# Mutations in a minibinder against a Cellvibrio DUF3997 protein

The target was a DUF3997 domain-containing protein from an unclassified Cellvibrio, possibly one domain of it. Its site consisted mainly of strands and loops, which faced a helical 63-residue minibinder.

Target sequence: MKRVLLLFFAFFLSGCDSGTEWRDGKYEVIWIDTPGLSLNLNVGDGASVERVPPNVVAVGGNSHYIVVKQSNIKSKEIAYFYLEKEKDNIYKNANEIMKGPLSEAKFIELSRRLGLPKFTKEFHY

Starting binder: EERERFYEEYRKFKQEMNQMKVKFLRKLKEQGYSEEEVKKRFKQYRRHFYSPEGFKIFKKLIQ

The site included a strand region around target Val43 to Glu50, loops bearing Asp33, Thr34, Ile90 and Tyr91, and Glu96 in a helix. All structures and binding effects described here were computed, not measured. Every mutation was in the binder, and each mutant was made from the running best and compared with it.

## p.Phe6Glu

Phe6, in the binder's first helix, had no steady target contact. Predicted binding was stronger with glutamate, and this mutant became the running best. Glu6 made no steady contact either, although binder Lys43 gained a salt bridge to target Asp45 and binder Arg46 left target Gly46. Any benefit was probably indirect.

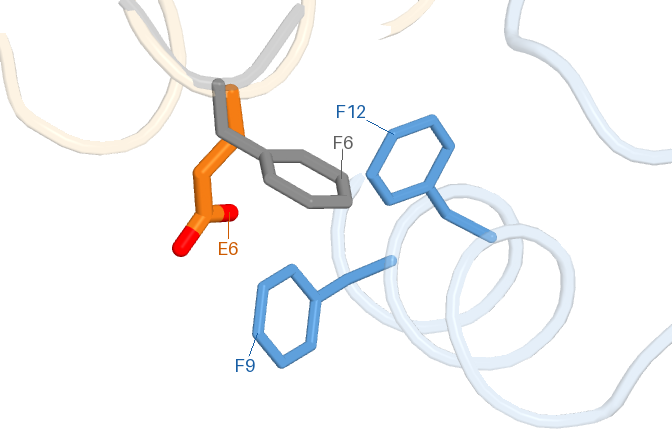
p.Phe6Glu near target Phe9 and Phe12, with the old binder laid onto the new pose, the old side chain gray, the new one orange and target residues blue. In every panel, a dashed line is a polar contact in that particular model; the text goes by what most predictions agree on, which may be fewer bonds.

## p.His48Lys

His48, in the second helix, also lacked a steady partner on the target. The lysine mutant was expected to be a weaker binder and was discarded. Lys48 found no partner, so the contacts did not explain the result.

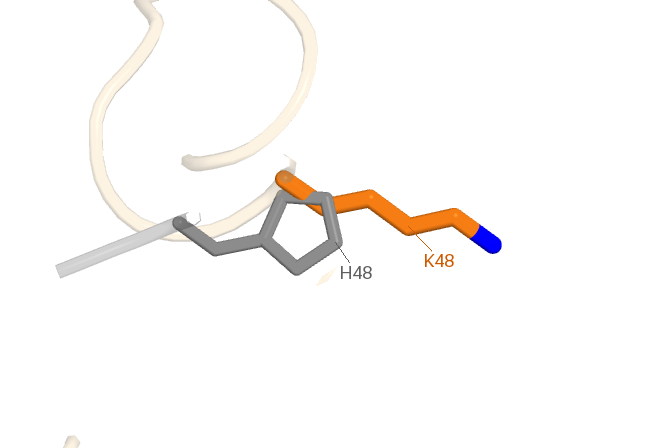
p.His48Lys, with no target residue close enough to be drawn.

## p.Leu25Met

Leu25, in the first helix, rested on a hydrophobic patch formed by target Val43, Ile90 and Tyr91. Methionine gave weaker predicted binding. It reached the same residues, suggesting that branched leucine fitted the patch better than a more flexible chain.

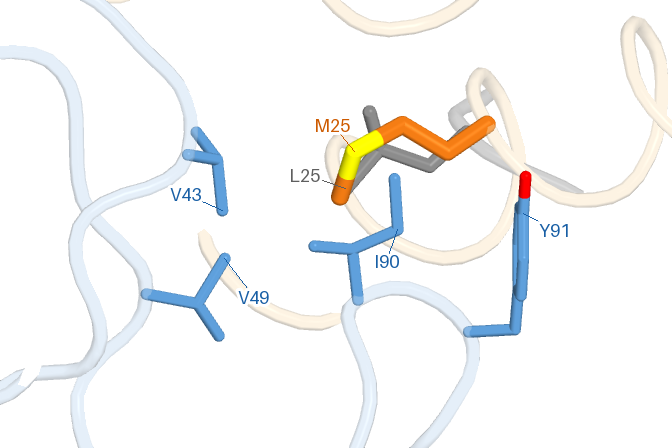
p.Leu25Met beside target Val43, Val49, Ile90 and Tyr91.

## p.Lys21Glu

Lys21, in the first helix, hydrogen-bonded to the backbone of target Ser48 and lay against target Val49. With glutamate, predicted binding was much weaker. Glu21 only grazed Ser48, and among other changes, binder Leu25 lost target Val43. A carboxylate cannot donate a hydrogen bond to a backbone carbonyl as lysine can, which probably contributed.

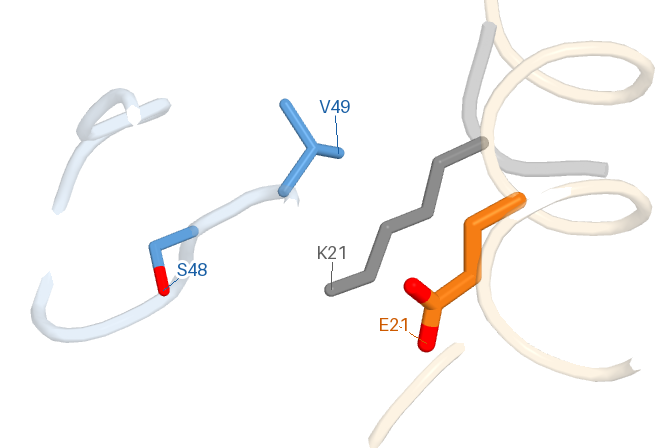
p.Lys21Glu beside target Ser48 and Val49.

## p.Lys29His

Lys29, further along the first helix, leaned on target Tyr91. The histidine mutant was expected to be a weaker binder. His29 still touched Tyr91, but lysine's long, positively charged chain may have suited the aromatic ring better.

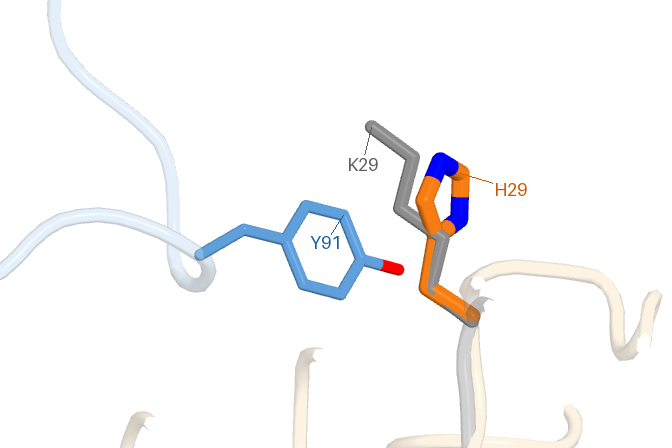
p.Lys29His beside target Tyr91.

## p.Lys21Trp

Tryptophan replaced the lysine that bonded to the target's Ser48 backbone and touched its Val49. Predicted binding was far weaker. Trp21 held no steady contact, the binder shifted, and its Asn18 stopped packing against target Glu50. As with glutamate, the backbone bond was gone, suggesting a need for a slender, flexible donor.

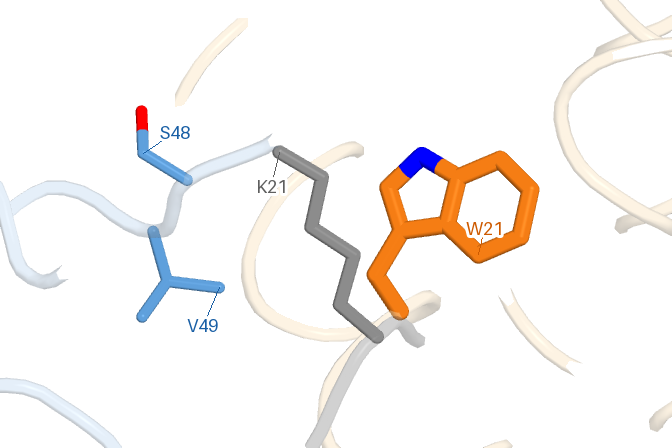
p.Lys21Trp with target Ser48 and Val49.

## p.Arg3His and p.Lys29Asn

Arg3, in the binder's N-terminal loop, had no steady target contact, whereas Lys29 lay on target Tyr91. Together the mutations gave weaker predicted binding. His3 remained free, Asn29 kept Tyr91, and binder Asn18 lost its packing on target Glu50. Shortening residue 29 may again have been costly, but the two effects could not be separated.

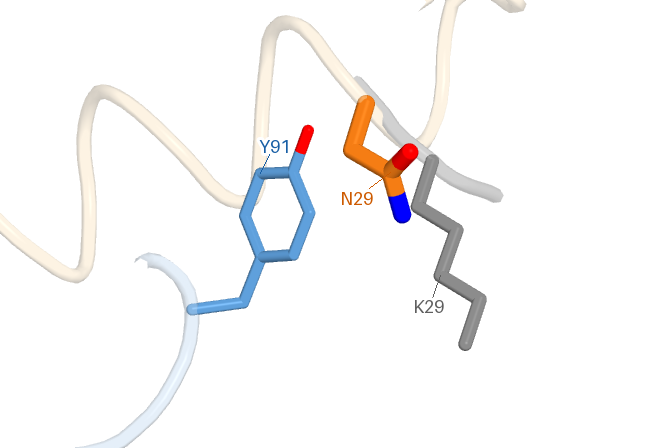
p.Lys29Asn beside target Tyr91.

## p.Phe42Met

Phe42, in the second helix, covered target Val43 and Ala47. A weaker binder was expected with methionine. Met42 retained both contacts, although binder Tyr10 lost its hydrogen bond to target Asp33 and binder Arg26 its packing on target Tyr91. A rigid ring plausibly covered this nonpolar surface better.

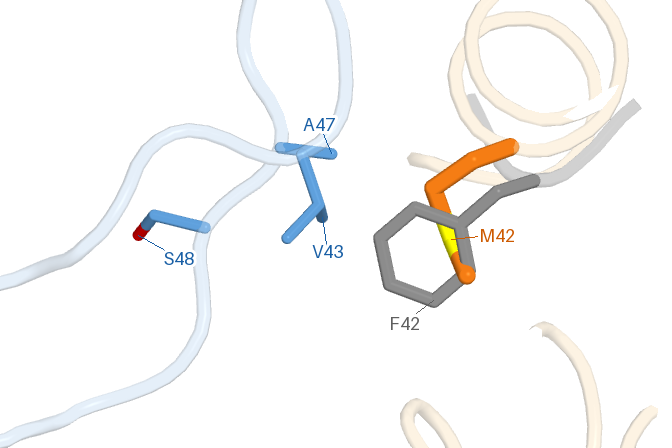
p.Phe42Met beside target Val43, Ala47 and Ser48.

## p.Arg26Glu

Arg26, in the first helix, lay against target Tyr91, hydrogen-bonded to its backbone and formed a salt bridge with target Glu96. Glutamate made predicted binding much weaker. The mutant could not be placed reliably on the target. Reversing the charge probably removed both polar interactions and introduced repulsion from Glu96.

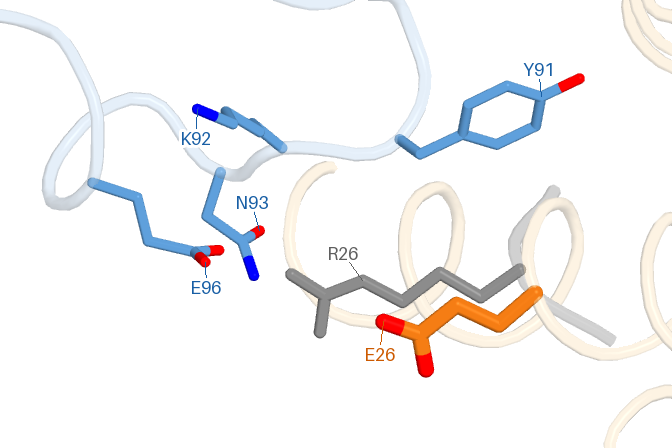
p.Arg26Glu laid onto the earlier design's pose, with target Tyr91, Lys92, Asn93 and Glu96.

## p.Tyr10Arg and p.Leu25Met

Tyr10, in the first helix, hydrogen-bonded to target Asp33 and touched target Thr34, while Leu25 sat on the hydrophobic patch. Predicted binding was weaker for the pair. Arg10 kept only Thr34, and Met25 kept target Val43, Ile90 and Tyr91. Because p.Leu25Met had been unfavorable alone, the decline could not be assigned to arginine.

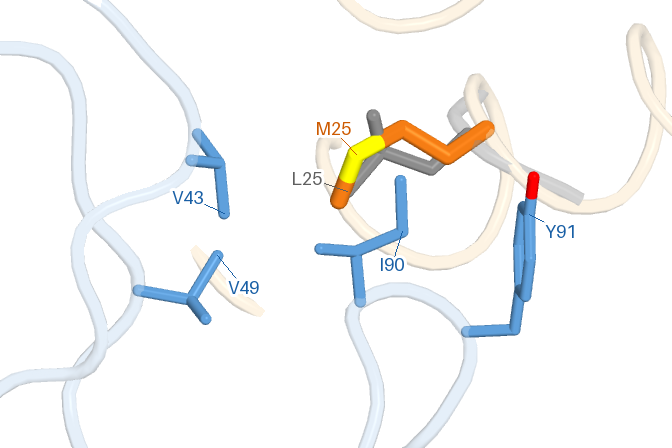
p.Leu25Met in the double mutant, with target Val43, Val49, Ile90 and Tyr91.

## p.Phe42Tyr

This mutation added a hydroxyl to the ring covering target Val43 and Ala47. The mutant was expected to be a much weaker binder. Tyr42 kept both partners, but binder Leu25 lost Val43, and a new salt bridge from binder Glu35 to target Lys26 did not compensate. The polar hydroxyl may have disturbed the shared hydrophobic packing.

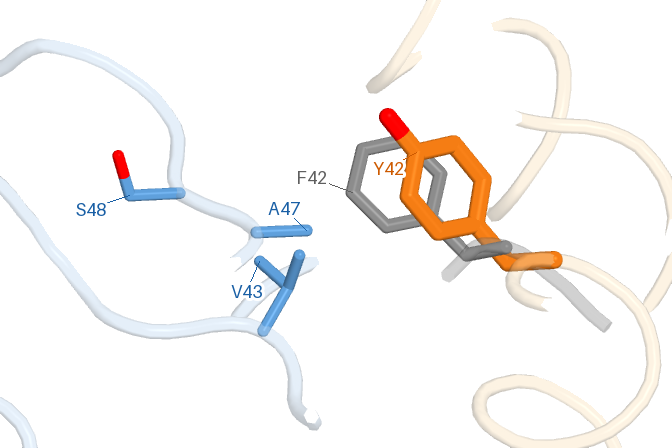
p.Phe42Tyr beside target Val43, Ala47 and Ser48.

## p.Tyr10Ile and p.Glu35Leu

Tyr10 contacted target Asp33 and Thr34, and Glu35, in the second helix, touched target Ile90. Replacing both led to weaker predicted binding. Ile10 kept Thr34 without the Asp33 bond, Leu35 reached target Ile90 and Tyr91, and binder Lys14 gained hydrogen bonds to target Thr34 and the Ile32 backbone. Binder Lys39 also came near the like-charged target Lys26. The added contacts thus brought no net benefit, and neither mutation was isolated.

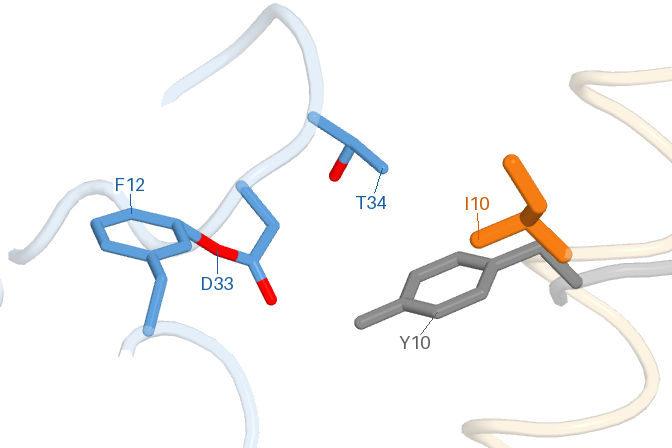
p.Tyr10Ile near target Phe12, Asp33 and Thr34.

## p.Tyr10Arg and p.Phe42Val

Tyr10 lay at target Asp33 and Thr34, and Phe42 over target Val43 and Ala47. This combination was expected to be a weaker binder. Arg10 merely brushed Thr34, Val42 made only glancing contact with target Val43, Gly44 and Ala47, and binder Lys39 lost Val43. Valine was probably too small to replace the ring, although arginine may have contributed.

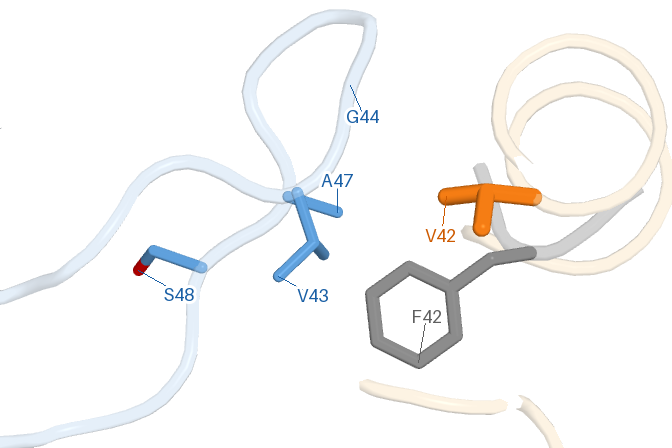
p.Phe42Val with target Val43, Gly44, Ala47 and Ser48.

## p.Leu25Phe

Phenylalanine replaced the leucine on target Val43, Ile90 and Tyr91. Predicted binding became weaker. Phe25 kept these partners, but binder Tyr10 lost its bond to target Asp33 and binder Asn18 its packing on target Glu50. Together with the methionine result, this suggested that shape mattered as well as hydrophobicity.

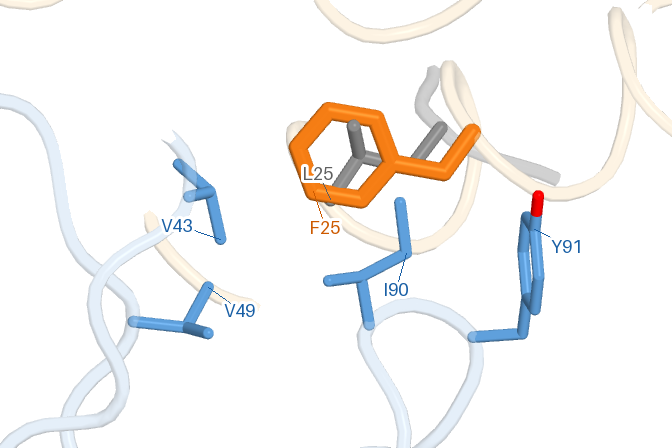
p.Leu25Phe beside target Val43, Val49, Ile90 and Tyr91.

## p.Tyr10Arg and p.Lys29Arg

Arginine replaced both Tyr10, which met target Asp33 and Thr34, and Lys29, which met target Tyr91. Predicted binding was far weaker. No dependable pose emerged, leaving no contacts to explain the result. Retaining positive charge at position 29 was not sufficient in this combination.

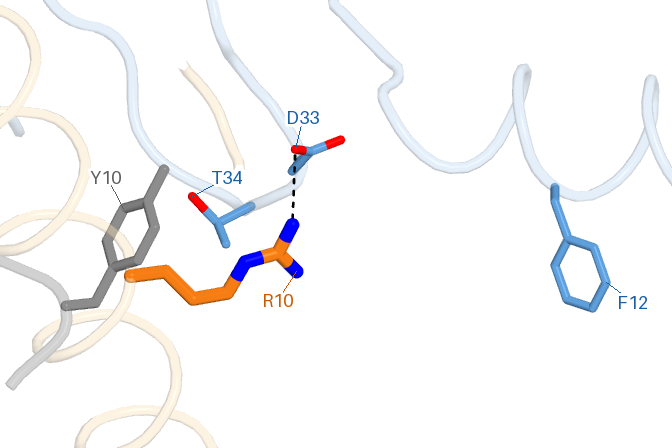
p.Tyr10Arg with target Phe12, Asp33 and Thr34.

## p.Arg3Ser and p.Tyr10Arg

Arg3 had no steady target partner, while Tyr10 bonded to target Asp33 and rested on target Thr34. This mutant was expected to be a stronger binder and became the running best. Ser3 lightly touched target Lys74, and Arg10 lay on Thr34 without the Asp33 bond. Removing a positive charge near Lys74 may have helped, but neither mutation was tested alone.

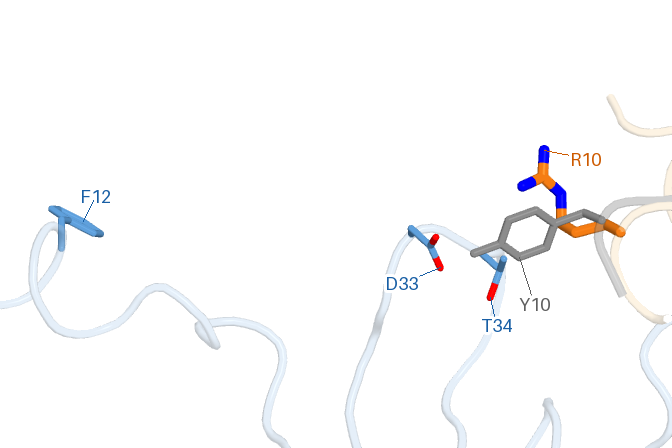
p.Tyr10Arg, from the mutant also carrying p.Arg3Ser, near target Phe12, Asp33 and Thr34.

## The overall best design

The best design carried p.Arg3Ser, p.Phe6Glu and p.Tyr10Arg. Its predicted binding was stronger than that of the starting binder, and its interface was modelled with confidence.

Final binder: EESEREYEERRKFKQEMNQMKVKFLRKLKEQGYSEEEVKKRFKQYRRHFYSPEGFKIFKKLIQ

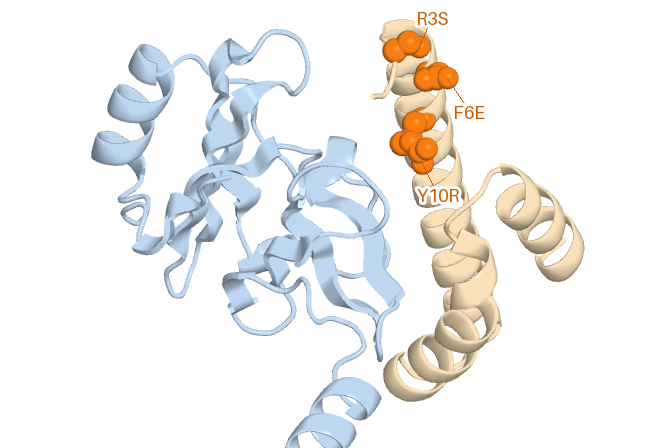
The whole final complex, with the target pale blue, the binder pale orange and side chains that differ from the start as orange spheres.

## What the predictions favored

The predictions favored preserving the hydrophobic center: branched leucine at binder position 25 against target Val43, Ile90 and Tyr91, and phenylalanine at 42 over target Val43 and Ala47. Beside it, they favored long, positively charged side chains: binder Lys21 for the target's Ser48 backbone, Arg26 for its Tyr91 backbone and Glu96, and Lys29 for its Tyr91.

Other contacts in the final model were never tested by mutation. Binder Arg11, Lys14 and Lys43 formed salt bridges with target Glu50, Asp33 and Asp45, respectively. Binder Asn18 bonded to the target's Glu50 backbone, and binder Val22 lay against target Val49 and Tyr91.

The predicted gains came near the binder's N-terminus, from glutamate at 6 and from serine at 3 combined with arginine at 10. The predictions argued most strongly against glutamate at 21 or 26, tryptophan at 21, tyrosine at 42, and arginines at both 10 and 29. They also disfavored methionine at 25 or 42, phenylalanine at 25 and histidine at 29, even though these touched the same target residues as the originals, and lysine at 48.